Nanobody design against a Chloroflexota cyclase

An arginine on a helix stands out in this site on a cyclase from a Chloroflexota bacterium. Much of the remaining surface is nonpolar, formed by helices, a loop and a strand bearing a histidine and a tryptophan. All structures and binding effects here come from computation, not measurement.

The target sequence, possibly one domain of the protein, is MVKVIVQHRVIDYDRWLPVFTDHESVRRRHGAIGHSISREIADRNSVVIVNEFATVDGARAFSQDPSLPAAMAAGGVDGVPHVWIADDAETRTY

The starting nanobody is QVQLVESGGGLVQPGRSLRLSCAASGYPIDHIILAWYRQAPGKQRELVASILGDVDTNYADSVKGRFTISRDNGKNTVYLQMNSLKPEDTAVYYCNVGWGKYWGQGTQVTVSS

Co-folded model of the target and the binder:
């Protein structure tokens, strides 16, 4: 499995979330199979999104989809997103 | 707060090469998606190439095999090596960070005999 991990701030989480949700079809077209959203405890407008992709090629294609700039602007993304593309090395539940 | 300055544009003959540079200041470019776009007169701005990390690259079909995007994190700079230039590559080239968040001023590339 391949993760696309994104961290950015948003001006308003409640404005951002619907835009992120509405963008799901683009993620799924590139082979996304799920996601999680986490909000920083110390800064509720700093979000970490982990997207799960079936393939590296799909993850790369998503990260460069031409709809992303407009979606980021519509969602009120504040500052520069940080992005990691990584495959799973270990997953454990305690 | 990112400032982007493009350089390296110019007038060249078809078949020649140019290298564009985009120096970023005010923010480290680590883990940021970096891109080159271009806009020809009367056309929409289009993605030319993008890069995340050293090897996660993507290219427009019209430039594959001719253009190479790269980055030097130590110099906080992104590059576009443009080989085998054609008249249809004539455009203003823009450096971009952060999925449209910050743009440079653009540098003109003109390919003409």
């Amino acid at each position: 499995m391949v993760k696309v991990i994104v961290q950015h701030r948003v001006i308003d989480y409640d404005r951002w979330l619907p835009v992120f949700t509405d963008h799901e079809s683009v993620r799924r077209r590139h082979g996304a199979i799920g996601h999680s959203i986490s909000r920083e405890i110390a800064d509720r407008n700093s979000v970490v999104i982990v997207n799960e992709f079936a393939t590296v090629d799909g993850a790369r294609a998503f990260s460069q989809d031409p709809s992303l700039p407009a979606a980021m602007a519509a969602g009120g993304v504040d500052g520069v997103p940080h992005v990691w593309i990584a495959d799973d090395a270990e997953t454990r539940t305690y | 707060q990112v400032q982007l300055v493009e350089s390296g544009g110019g007038l060249v003959q078809p078949g020649r090469s140019l290298r564009l540079s985009c120096a970023a200041s005010g923010y480290p470019i680590d883990h940021i998606i970096l891109a080159w776009y271009r806009q020809a007169p009367g056309k929409q701005r289009e993605l030319v190439a993008s890069i995340l990390g050293d090897v996660d690259t993507n290219y427009a079909d019209s430039v594959k095999g001719r253009f190479t995007i790269s980055r030097d994190n130590g110099k906080n700079t992104v590059y576009l090596q443009m080989n085998s230039l054609k008249p249809e590559d004539t455009a203003v080239y823009y450096c971009n960070v952060g999925w449209g968040k910050y743009w440079g001023q653009g540098t003109q590339v003109t390919v003409s005999s």

Numbering is sequential along each chain, without an antibody scheme. Residues belong to the binder unless marked as the target's. At the start, CDR1 lies along target V80 to W84, CDR2 reaches target R60, Q64 and I85, and W99 of CDR3 sits among target L68, P69, M72 and their neighbors. Each variant is made from and compared with the reference, the best design so far.

Looking at I33V with Y102S, the predicted binding verdict is neutral. In CDR1, the shorter valine only grazes target S63, where isoleucine rested. In CDR3, serine gives up tyrosine's contact with target V80, which K101 picks up, perhaps compensating. The starting design remains the reference.

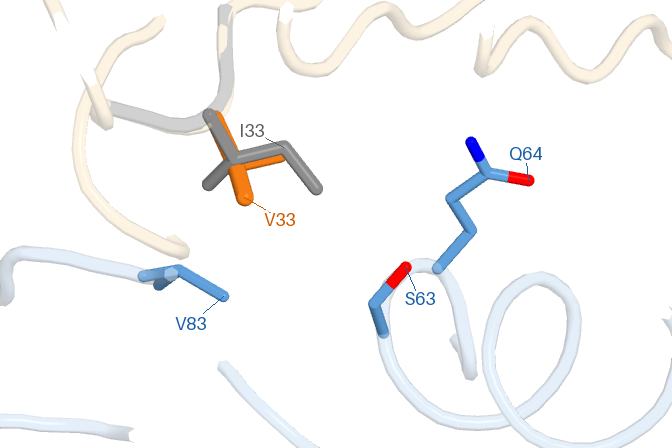
Close-up of I33V with target S63, Q64 and V83, showing the old side chain in gray, the new one in orange and target residues in blue. In every panel, a dashed line is a polar contact in that particular model; a bond that most other predictions lack is treated as absent in the text.

What the N58S variant does to predicted binding is essentially nothing. Both asparagine and serine at this CDR2 position lie against target Q64, so a smaller polar group seems sufficient. The reference stands.

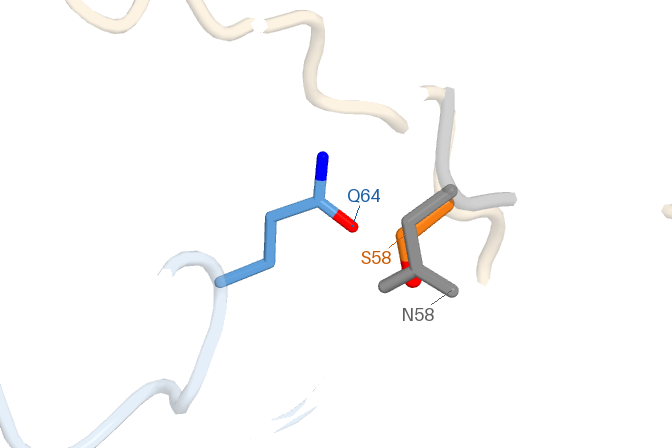
Close-up of N58S with target Q64.

The way I see it, I33Y is a non-event for modelled binding. The larger ring meets target Q64 instead of S63, while S50 loses its packing against target Q64 and W99 loses target V6. The bulk appears merely to redistribute contacts, and I33 stays.

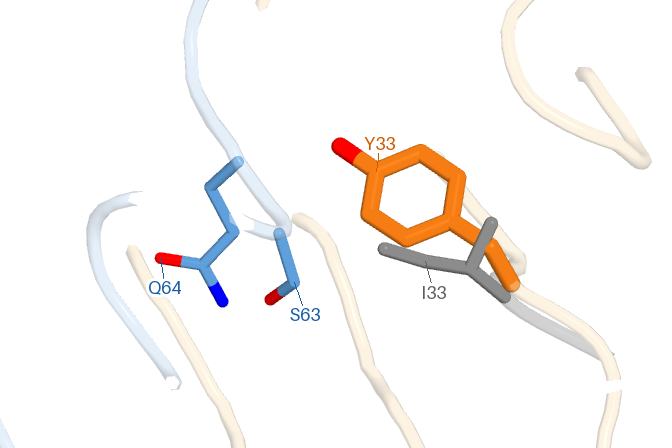
Close-up of I33Y with target S63 and Q64.

For D56S with Y102L, the computed verdict is favorable. In CDR2, serine trades aspartate's salt bridge to target R60 for a hydrogen bond, stays against that arginine and adds a backbone hydrogen bond to target Q64. Leucine lets go of target V80. Neither replacement can be credited alone, and both enter the new reference.

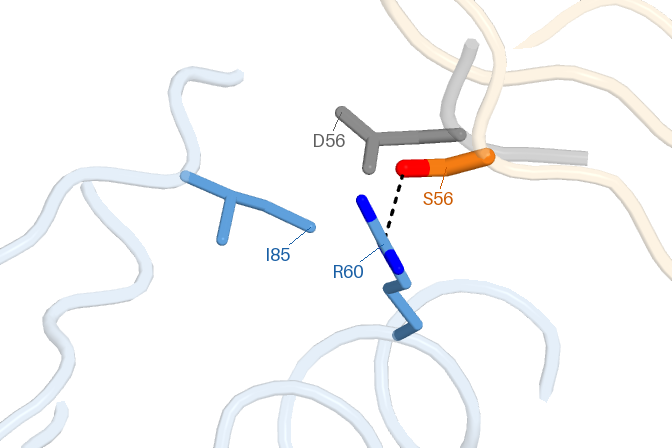
Close-up of D56S with target R60 and I85.

The K101Q variant improves predicted binding. This CDR3 residue faces the target's loop, where lysine touches G79 and V80 and hydrogen-bonds to the V77 backbone. Glutamine moves that bond to the target's G79 backbone and adds packing against target V77. An uncharged side chain may suit this largely nonpolar stretch better. Q101 is carried forward.

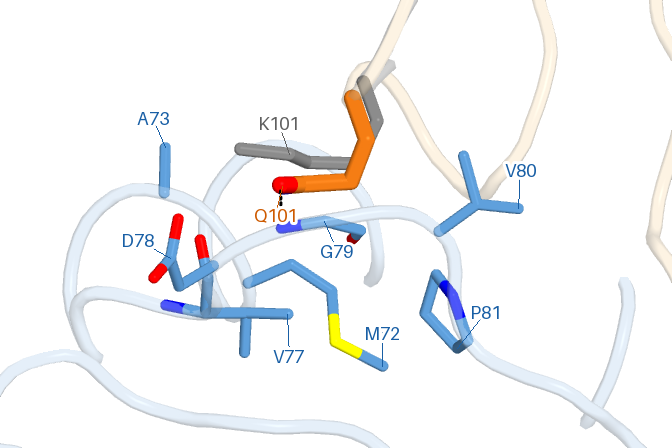
Close-up of K101Q with target M72, A73 and V77 to P81.

I read N58S, made on this reference, as a non-event for computed binding. Serine again keeps the contact with target Q64. S50 gains a backbone hydrogen bond to that glutamine without apparent benefit, and N58 stays.

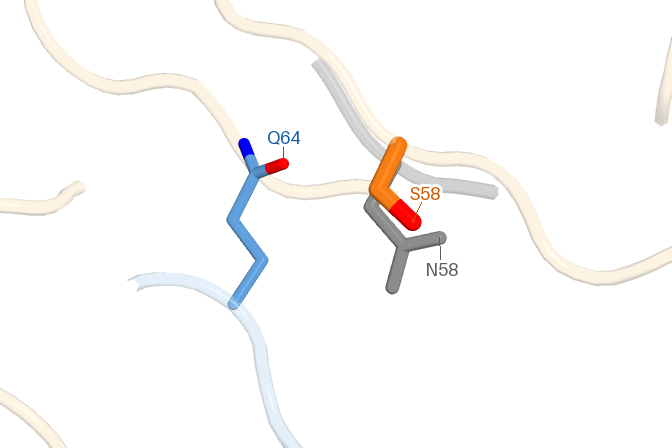
Close-up of N58S with target Q64.

Looking at T57I with W99R, the predicted verdict is strongly unfavorable. Arginine keeps tryptophan's hydrogen bond to the target's S63 backbone and still meets target L68, P69 and M72, but no longer packs against target S63, P81 or V83. In CDR2, isoleucine loses threonine's faint contact with target Q64. A charge in a greasy pocket is a plausible cost, but so is a disturbed CDR2, and the pair cannot separate them. Both are dropped.

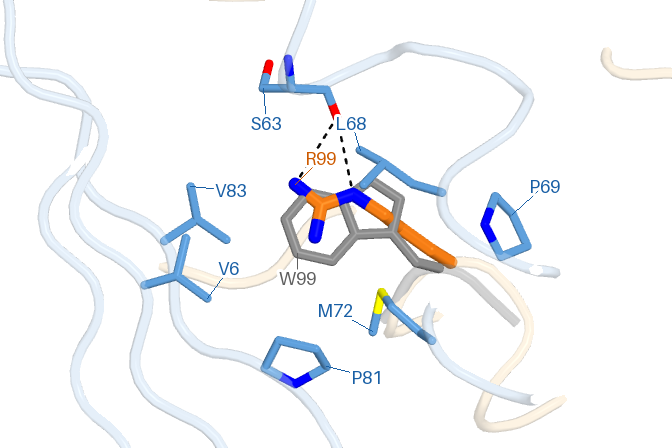
Close-up of W99R with target V6, S63, L68, P69, M72, P81 and V83.

What G53V does to modelled binding is improve it. Glycine at this CDR2 position has no lasting contact, whereas valine rests on target V83 and I85, probably covering exposed nonpolar surface. L52 shifts from target V83 to R60, H31 gains target H82 and I33 gains target V83, although S56 loses its backbone bond to target Q64. V53 joins the reference.

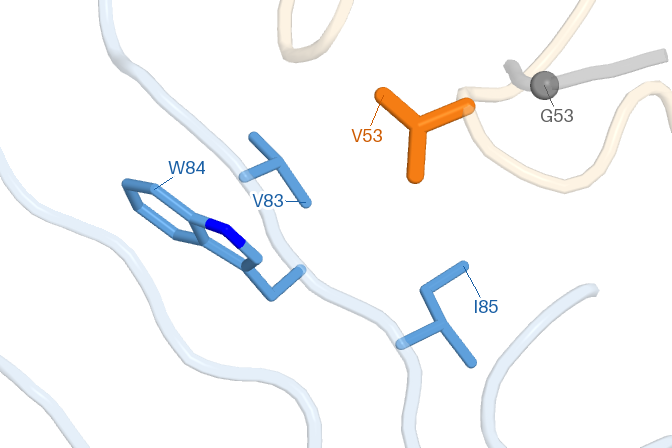
Close-up of G53V with target V83, W84 and I85.

The way I see it, S56L is a predicted loss for binding. Leucine keeps serine's contact with target R60 and reaches target I85, but the contacts that H31, I33 and L52 gained with V53 disappear. A bulky nonpolar group here may unsettle the neighboring fit. S56 stays.

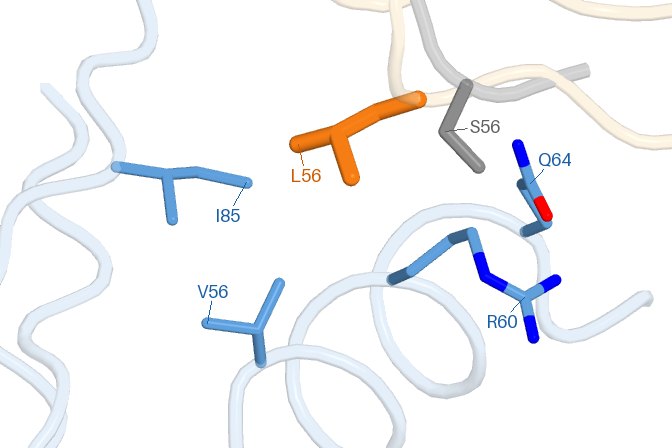
Close-up of S56L with the target's V56, R60, Q64 and I85.

For D54N, the computed verdict is strongly unfavorable. In the reference, this CDR2 aspartate forms a salt bridge with target R60. Asparagine, similar in shape but uncharged, holds no contact, and L52 slips off target R60 and Q64. This points to the charge as what matters, and D54 stays.

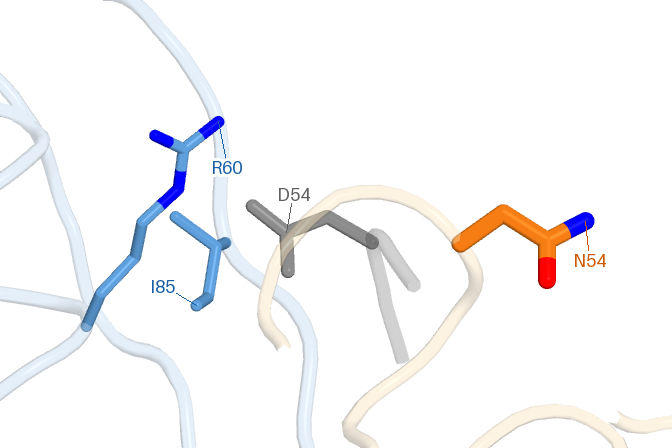
Close-up of D54N with target R60 and I85.

The variant combining S56D and Q101A does essentially nothing to predicted binding. Aspartate lies against target R60 as serine does and adds a backbone hydrogen bond to target Q64, but its earlier salt bridge does not return. Alanine exchanges glutamine's contacts with target V77, G79 and P81 for target V80. The effects could be small or could cancel, and neither replacement is kept.

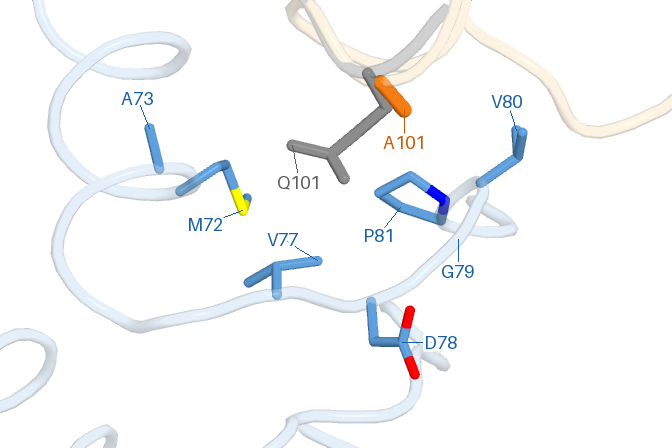
Close-up of Q101A with target M72, A73 and V77 to P81.

I count D54Y as a large loss for modelled binding. Tyrosine gives up the salt bridge to target R60 and hydrogen-bonds to the target's I85 backbone, while L52 and V53 both lose hold of that isoleucine. The new bond seems a poor substitute for the ion pair, and the reference stands.

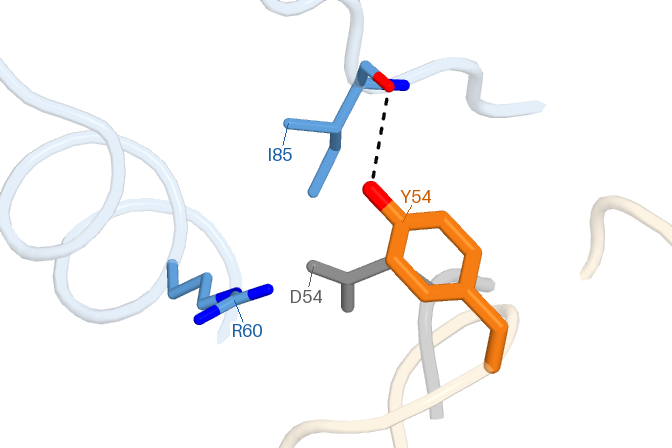
Close-up of D54Y with target R60 and I85.

Looking at H31I, the predicted verdict is unfavorable. In CDR1, isoleucine preserves the packing against target H82 and W84 and the backbone-to-backbone hydrogen bond with target V83. It lacks histidine's further hydrogen bonds to target W84 and the V83 backbone, which likely explains the drop. H31 stays.

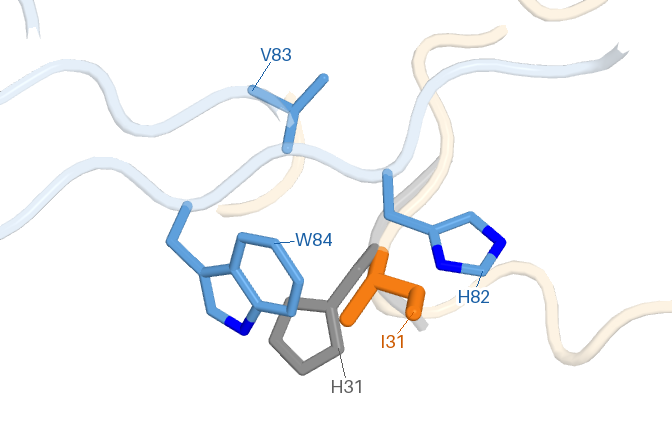
Close-up of H31I with target H82, V83 and W84.

What W99L does to computed binding is essentially nothing. Leucine retains target L68, P69 and M72 but loses target V6, S63, P81 and V83, including the hydrogen bond. That is surprisingly cheap, and suggests that nonpolar cover of the helical patch supplies much of this position's value. W99 remains in the reference.

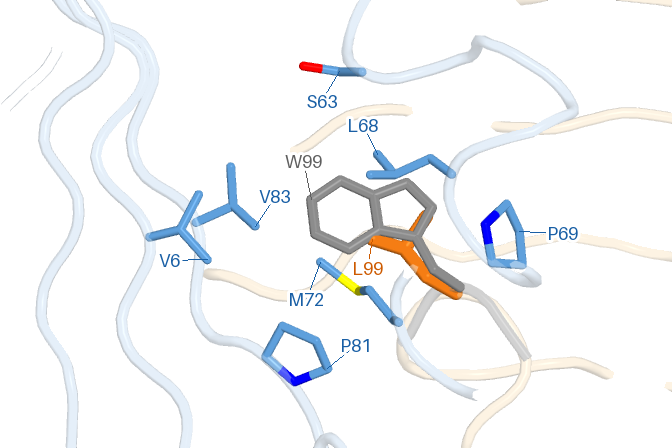
Close-up of W99L with target V6, S63, L68, P69, M72, P81 and V83.

To my eye, S50A with D54T is a large predicted loss. Alanine at position 50 of CDR2 skims target Q64 much as serine does, while threonine loses the salt bridge to target R60 and V53 comes away from target I85. The earlier single replacements make position 54 the likelier cause, though S50A is not tested alone. Both are dropped.

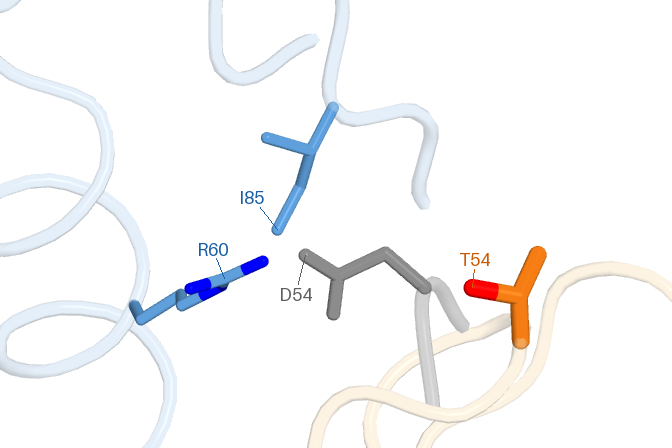
Close-up of D54T with target R60 and I85.

For Q101N, the modelled verdict is neutral. The shorter amide loses glutamine's contacts with target V77, G79 and P81, and V2 picks up target V80. Those loop contacts therefore seem dispensable, and the gain from K101Q may owe more to removing lysine. Q101 stays.

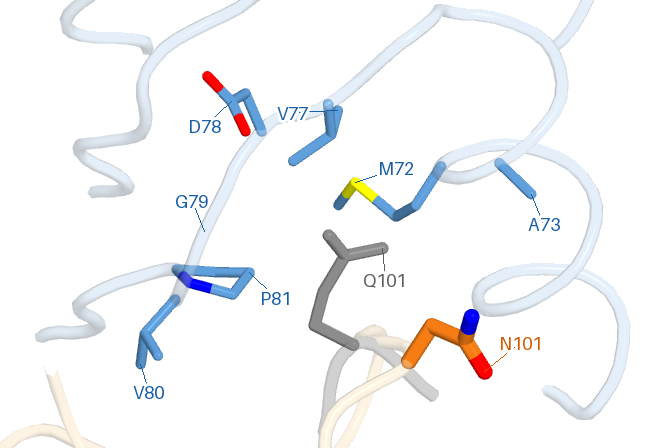
Close-up of Q101N with target M72, A73 and V77 to P81.

The I32Y variant improves predicted binding. Isoleucine at this CDR1 position touches only target V80, whereas tyrosine spans target V80 and H82. V53 also gains target W84, and L102 settles against target V80. A broad aromatic ring plausibly covers this junction of loop and strand better. Y32 is carried forward.

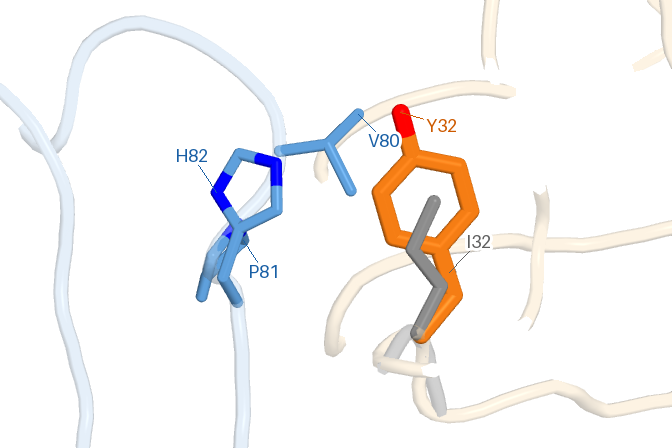
Close-up of I32Y with target V80, P81 and H82.

The way I see it, Q101P is a large loss for computed binding. Proline only brushes target G79, losing the hydrogen bond there and the contacts with target V77 and P81, while W99 loses target P69. Since asparagine sheds similar contacts harmlessly, proline's rigid backbone and missing amide hydrogen probably distort CDR3. The reference stands.

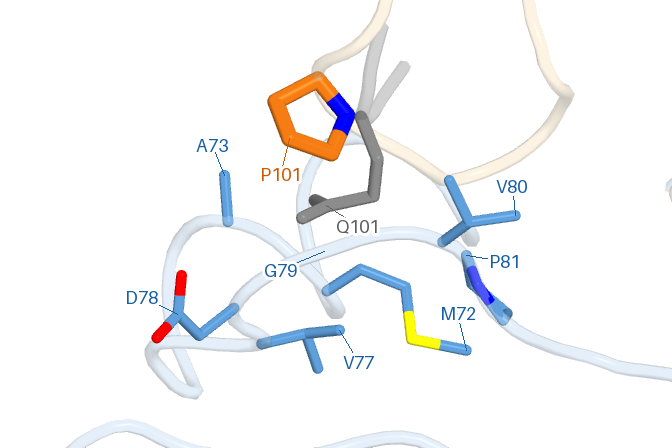
Close-up of Q101P with target M72, A73 and V77 to P81.

Looking at T57P, the predicted verdict is strongly unfavorable. Both residues merely skim target Q64, and Q101 gains target V80, so the contacts do not explain the result. Position 57 may support the shape of CDR2, which is another reason not to blame W99R alone for the loss it shares with T57I. T57 stays.

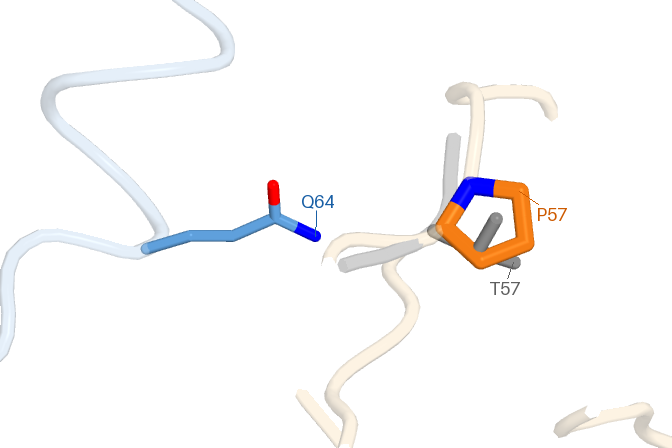
Close-up of T57P with target Q64.

The best design overall carries I32Y, G53V, D56S, K101Q and Y102L. It is predicted to bind far better than the start, and its interface is modelled with confidence.

Its sequence is QVQLVESGGGLVQPGRSLRLSCAASGYPIDHYILAWYRQAPGKQRELVASILVDVSTNYADSVKGRFTISRDNGKNTVYLQMNSLKPEDTAVYYCNVGWGQLWGQGTQVTVSS

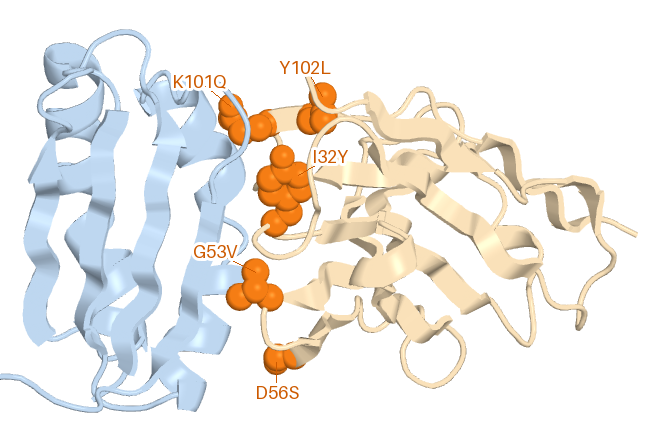
The whole final complex, with the target in pale blue, the binder in pale orange and side chains that differ from the start as orange spheres.

The predictions favor a negative charge at binder position 54, paired with target R60, since every variant lacking that aspartate falls sharply. Along the target's strand they favor histidine at 31 for its hydrogen bonds to target V83 and W84, a compact hydrophobic side chain at 53 over target V83 to I85, and an aromatic ring at 32 across target V80 and H82. The patch of target L68, P69 and M72 is served about equally by tryptophan or leucine at 99.

Elsewhere, the predictions favor a small polar residue at 56 and an uncharged one such as glutamine or asparagine at 101, while 33 and 58 tolerate the changes tried. They argue against leucine at 56, proline at 101 and replacing T57, and give less certain reason to avoid a positive charge at 99.